# Minibinder substitutions against a DUF86 domain-containing protein

The target was a DUF86 domain-containing protein from Hyphomicrobiaceae.

Target sequence: MKAMKDVLIPLHDILSEIEFLHSIRDRSTFEQFKASSSDLRAAAYSVMVISEAVRRIPEDWLAEYPATPWHAIRSIGNKLRHEYQRVSEAILWGIIADSAVELEVTLRDMLGKRART

Starting binder: MTKEEAFAKVRELMRLLFEAMERAGAPPPEPYTDEVADRLLREEGGAGTPRAYVEGYDTIRLLFPLLLKSPEDKEAQAKARDEVMAYVRANPD

Here is the predicted structure of the unmutated complex.
């Protein structure tokens, strides 16, 4: 029981970060987001946390969702850590306004299936 | 679908992405050719397998999420990607 709940921690970590990204999206236009150094940094940090947490999800679980671009999600964290100037405000905004929403749907489905086993 | 057809399908995804960039007013710095697509896909995903090509496409696509504003463009790319991923799952090399 505890060991199974521990393997679910990455899913909860990602969902928690997505909820935070939703708060930025909900309070901002793109122009306001682009002008906010603190929101830019917070969004970038949350995306890096999501990217790293995906690495801790069992590969056979990820394989059930082939429409989700898991490799790209893992790769964006590396770009943020090493080349953060190349990850533009528009890219971060697109992640929080669009990509994070799609990822949330996938992760809630995955969590629902795995929490019942 | 053959391996060569899977590679060609991912190049088609890149071409569609280039066209969406042009429609969005953000044209790519190079005009589309298969050679440009192969170079970009190799840089982001690696060479040698359709899976690596899909991974390269996904990485490039994620970096430009706002370019596909049209639901029709999103749907067409998702459908084509799903066809390649069906081949990739059936041919795990």

All structures and outcomes here were computed, and none was measured in the laboratory.

## Binder helix 3 and the adjoining loop

Trial 1 made D58V in helix 3, where the binder's Asp58 rested against target Pro69. Predicted affinity decreased, and the starting design remained the incumbent, the best design so far. The model could not place the variant with confidence. Valine might seem a natural partner for proline, but aspartate's charge or shape may have mattered more.

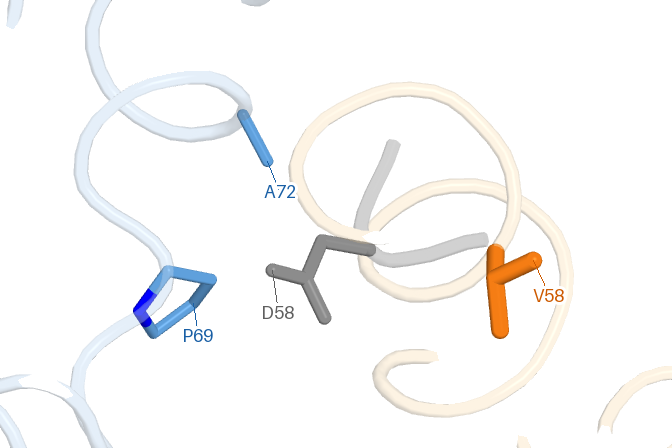
D58V near target Pro69 and Ala72, with the variant laid onto the earlier pose, the old side chain gray, the new one orange and target residues blue. Dashes in these pictures mark polar contacts in a single prediction; the text goes by what most predictions agree on, which may be fewer bonds.

Trial 2, T59F, replaced a binder threonine that only grazed target His71, Ala72, Ser75 and Lys79. The variant came out behind in the prediction, again without a reliable binding arrangement. The gap beside the target helix may have been too shallow for a ring.

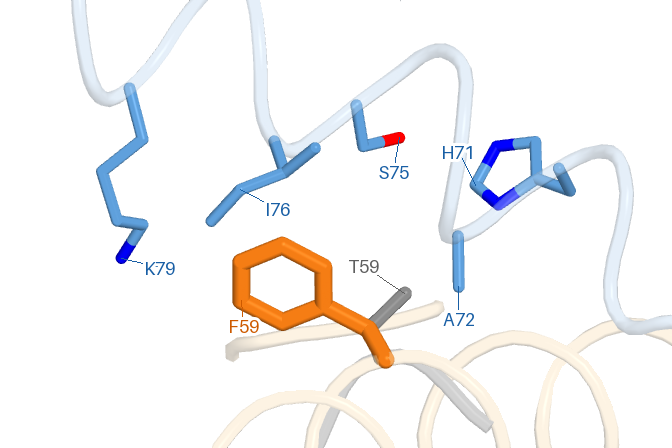
T59F beside target His71, Ala72, Ser75, Ile76 and Lys79.

Trial 3 made F64H in the binder's loop, where Phe64 had no lasting contact with the target. The modelled interface improved greatly, and the variant became the incumbent. His64 made no lasting contact either, but neighbouring Pro65 now lay against target Ile91. The benefit was probably indirect, perhaps through the way the loop sat.

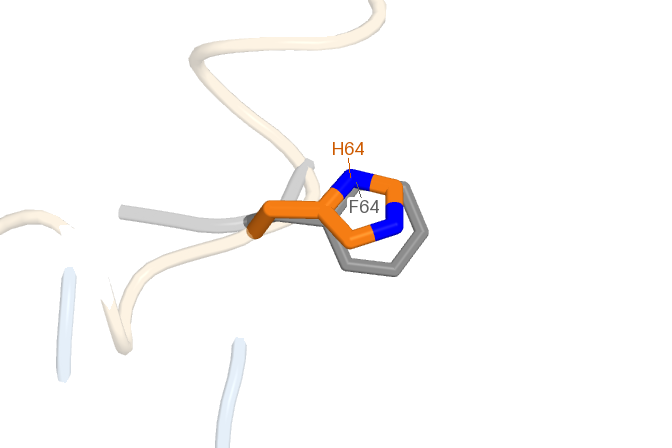
F64H, with no target residue near enough to be drawn.

Trial 4 was E44I+L63A. The binder's Glu44, in helix 2, formed a salt bridge with target Lys79, while Leu63 leaned on Lys79 and Ile91. Predicted affinity fell sharply. Ile44 made only a backbone hydrogen bond to Lys79, and Ala63 retained just Ile91. The binder shifted, reaching toward target Asp98 and Ser99 and losing contact with His71 and Pro69. Removing a charge pair and nonpolar bulk together probably loosened its seating, though their shares could not be separated.

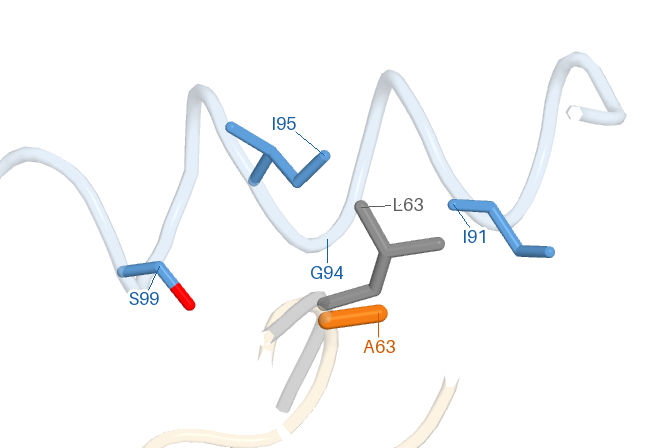
L63A with target Ile91, Gly94, Ile95 and Ser99, the old binder laid onto the new pose.

## Binder helices 4 and 3 along the target surface

Trial 5, R89Q, changed a helix 4 arginine that lay against Pro66 in a target loop. The variant was more likely to bind, by the model, and took over as the incumbent. Gln89 kept that contact and added a hydrogen bond to the backbone of target Ala63, while the binder's Arg81 gained contact with target Ala67. The shorter, neutral side chain apparently put its amide within comfortable reach of the backbone.

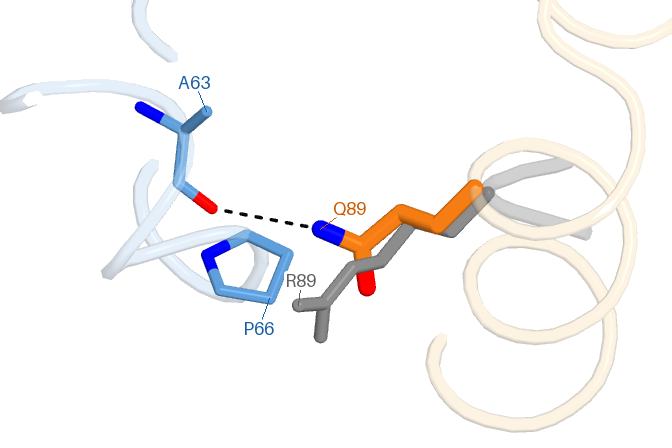
R89Q next to target Ala63 and Pro66.

Trial 6 returned to the binder's Thr59 and its glancing contacts with T59Y. The substitution was expected to hurt. Tyr59 did settle against target Ala72, Ser75 and Lys79, so added contact was no guarantee of improvement. As with phenylalanine, its bulk may have kept the helices from seating well.

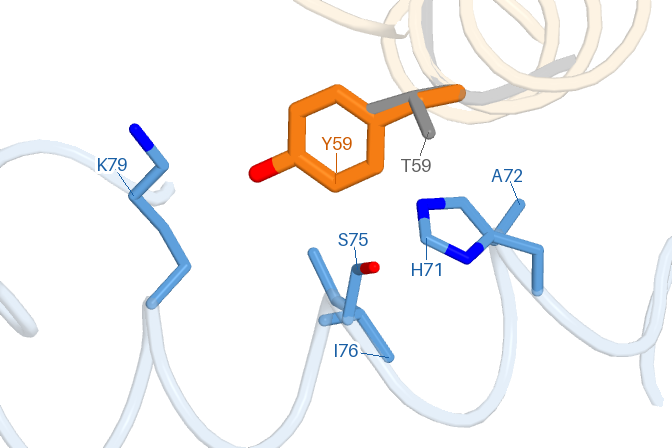
T59Y beside target His71, Ala72, Ser75, Ile76 and Lys79.

Trial 7 was L62A+L63F. The binder's Leu62 covered target Ala72 and Ile76, and Leu63 met Lys79 and Ile91. The modelled interface deteriorated. Phe63 kept the leucine's partners and added Ile76, but Ala62 only brushed Ala72 and Ile91. A larger side chain at one position apparently could not make up for a smaller one next door, although neither was tried alone.

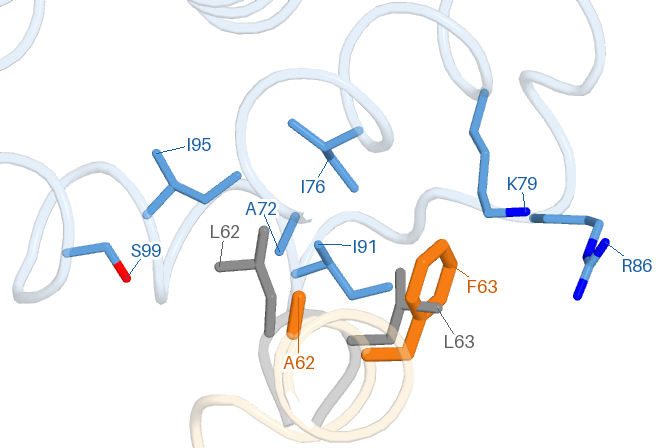
L62A+L63F among target Ala72, Ile76, Lys79, Arg86, Ile91, Ile95 and Ser99.

In trial 8, D58K reversed the charge of the binder aspartate resting on target Pro69. The variant was much less likely to bind, by the model, which found no dependable placement for it. Taken with the valine result, this suggested a preference for a short, acidic side chain, though the contact with proline did not explain why.

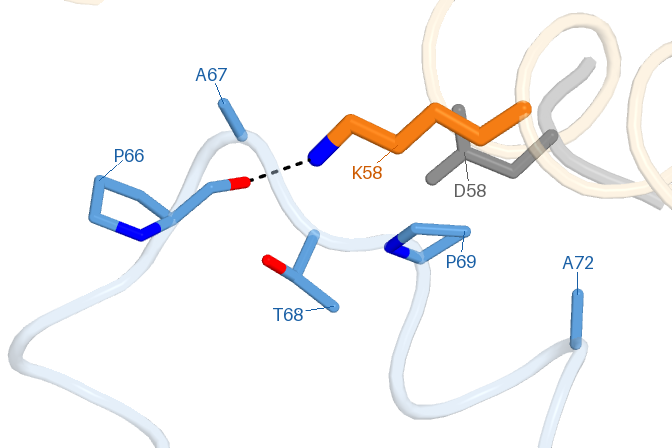
D58K near target Pro66, Ala67, Thr68, Pro69 and Ala72.

Trial 9 was T59L+Q89R. The binder's Thr59 still skimmed the target helix, and Gln89 touched target Pro66 and hydrogen-bonded to the Ala63 backbone. The pair came out far behind in the prediction. Leu59 met target Ala72 and Ser75, while Arg89 kept Pro66 without the hydrogen bond. Also lost were the contacts of binder Leu63 with target Lys79 and binder Arg81 with target Ala67, and a salt bridge from binder Lys74 to target Glu102. Undoing trial 5 and enlarging position 59 probably both contributed.

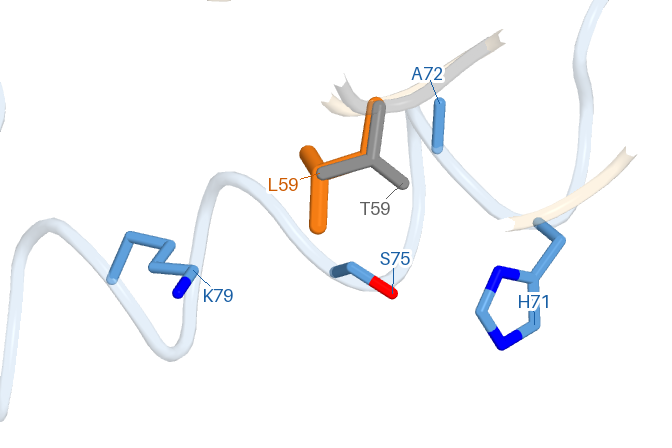
T59L beside target His71, Ala72, Ser75 and Lys79.

## The binder loop and its flanking helices

Trial 10, L67Y+K69Q, changed two binder loop residues, neither in regular contact with the target. Predicted affinity increased, and both substitutions passed into the new incumbent. Tyr67 lay across target Ala90, Trp93 and Gly94, while Gln69 stayed out of contact. The binder's Leu66 gained target Asp98, although Lys74 lost its bridge to target Glu102 and Arg81 its contact with target Ala67. Alanine and glycine leave room on a helix surface for a flat ring, making tyrosine the likelier contributor, but the pairing left that unproven.

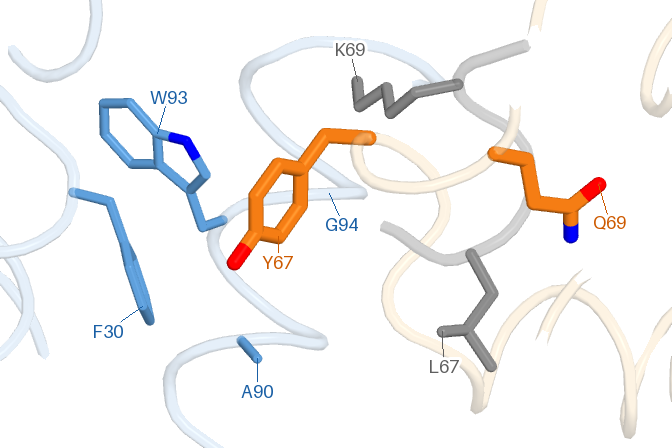
L67Y+K69Q with target Phe30, Ala90, Trp93 and Gly94, the old binder laid onto the new pose.

Trial 11 made L66I at the binder leucine lying against target Asp98. The prediction was essentially unchanged, and the incumbent stayed. Ile66 only brushed target Gly94, Asp98 and Ser99, suggesting that close packing here was not essential with a similar nonpolar side chain.

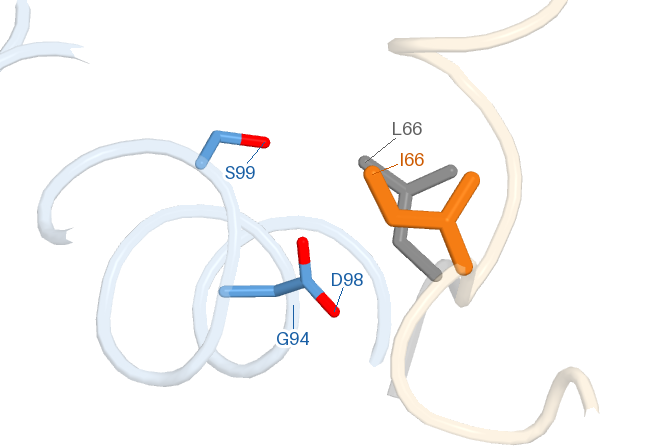
L66I near target Gly94, Asp98 and Ser99.

Trial 12 was Y67L+R81Q. The binder's Tyr67 covered target Ala90, Trp93 and Gly94, and Arg81 in helix 4 hydrogen-bonded to the backbone of target Pro66. The modelled interface deteriorated markedly. Neither replacement held on to the target, and binder Leu66 left target Asp98. Both new side chains probably lacked the reach, and either loss could have driven the result.

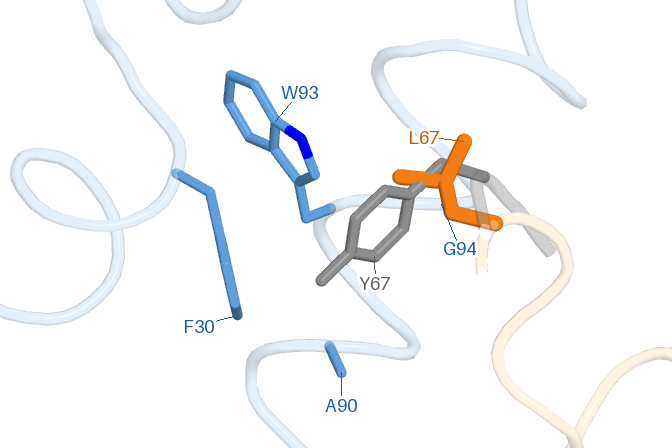
Y67L with target Phe30, Ala90, Trp93 and Gly94.

Trial 13, M85K+Q89N, involved two helix 4 residues facing target Pro66, which Met85 grazed and Gln89 pressed against. The variant was less likely to bind, by the model. Lys85 moved onto the proline, but Asn89 scarcely reached it, and binder Leu66 lost target Asp98. Asparagine, one carbon shorter than glutamine, may have been too short, or the added charge may have been unfavorable.

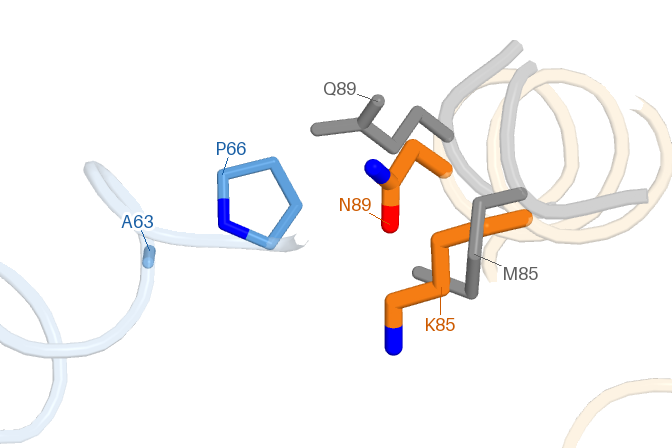
M85K+Q89N next to target Ala63 and Pro66.

Trial 14, L66K, put a positive charge in place of the binder leucine touching target Asp98. Predicted affinity decreased. Lys66 kept that contact and even formed a salt bridge with target Glu102, but binder Leu62 came away from target Ile76. Since isoleucine had been tolerated, the position may have preferred nonpolar character; an exposed salt bridge often gains little because water competes for both charges.

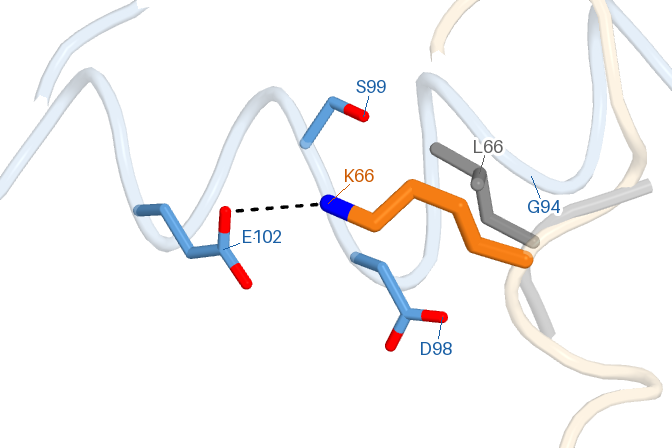
L66K near target Gly94, Asp98, Ser99 and Glu102.

Trial 15 was Y67V+M85D, replacing the binder tyrosine on target Ala90, Trp93 and Gly94 and the methionine that grazed target Pro66. It was expected to hurt considerably. Neither new residue stayed in contact. Binder Thr59 gained target Ala72, but Leu66 and Lys74 both lost target Asp98, and Arg81 lost its hydrogen bond to target Pro66. Losses at such separate places suggested a broadly loosened fit, which could not be assigned to either substitution.

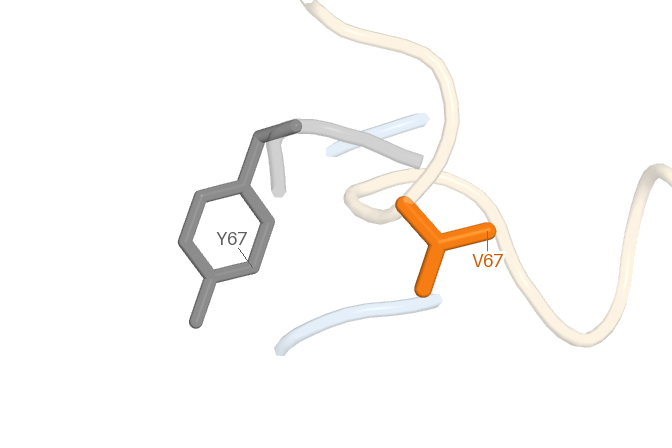
Y67V, with the old binder laid onto the new pose and no target residue near enough to be drawn.

Trial 16 was L63H+Y67V. In this incumbent, binder Leu63 only skimmed target Ile76, Lys79, Arg86, Val87 and Ile91, while Tyr67 covered the patch around Trp93. Predicted affinity dropped steeply. His63 met target Ile76 and Lys79, but Val67 had no lasting partner, and binder Glu44 lost its salt bridges to target Lys79 and Arg86. New contacts from binder Arg81 to the target's Ala67 backbone and from Met85 to target Pro66 did not compensate. Histidine may have disturbed the charge pairs while valine left the patch bare.

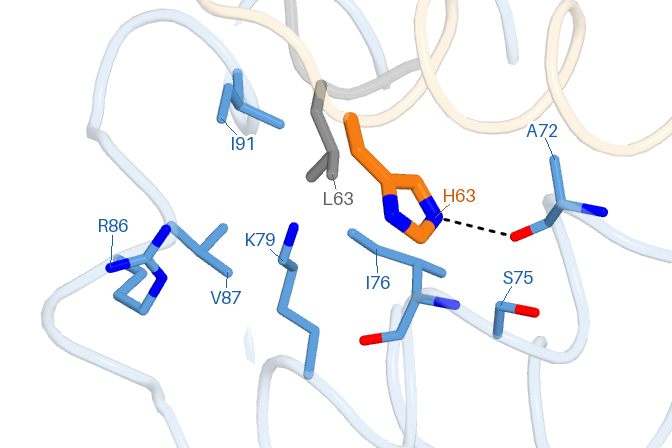
L63H among target Ala72, Ser75, Ile76, Lys79, Arg86, Val87 and Ile91.

Trial 17, R81A, trimmed the binder arginine that hydrogen-bonded to the backbone of target Pro66. The variant came out far behind in the prediction, and Ala81 made no lasting contact. Made alone, this substitution pointed to the long hydrogen-bond donor as an anchor. It also meant that trial 12 could not be attributed to the tyrosine alone.

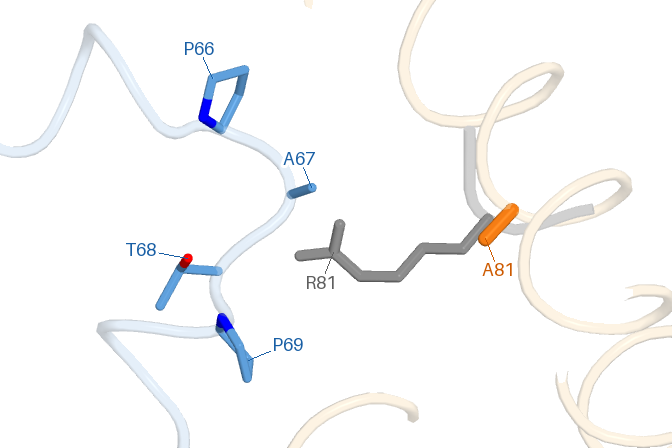
R81A facing target Pro66, Ala67, Thr68 and Pro69.

## The whole interface

The best design was the incumbent from trial 10, carrying F64H+L67Y+K69Q+R89Q. It came out far ahead of the starting binder in the prediction, with a confidently modelled interface.

Final binder: MTKEEAFAKVRELMRLLFEAMERAGAPPPEPYTDEVADRLLREEGGAGTPRAYVEGYDTIRLLHPLYLQSPEDKEAQAKARDEVMAYVQANPD

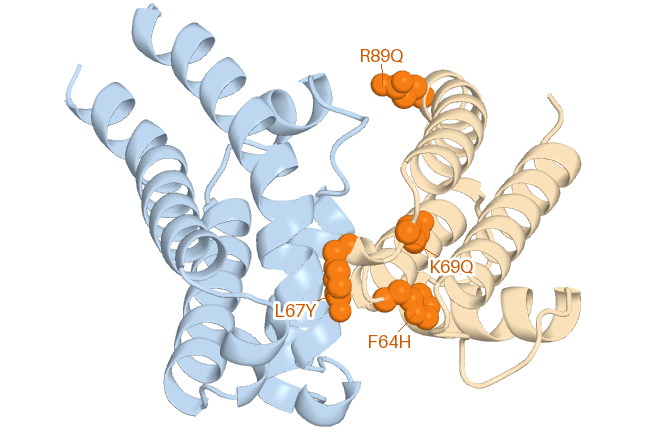
The final complex, with the target pale blue, the binder pale orange and side chains that differ from the start as orange spheres.

The predictions favored a binder that reached the target's Pro66 loop with long polar side chains: Arg81 for its backbone hydrogen bond, and glutamine over arginine at 89. They favored Asp58 against target Pro69, a small Thr59, and histidine over phenylalanine at 64, apparently for an indirect reason. Leucine or isoleucine served at 66.

With less certainty, because these changed only in pairs, they favored an aromatic Tyr67 over target Ala90, Trp93 and Gly94, Leu62 on target Ala72 and Ile76 with Leu63 alongside, and an acidic Glu44 opposite target Lys79 and Arg86. Binder Glu55 on target His71, Pro65 on target Ala90 and Lys74 bridging to target Asp98 completed the interface but were never varied.

The changes to avoid, by the model, were bulk at binder position 59, valine or lysine at 58, lysine at 66, shortening Arg81 and, probably, removing the ring at 67.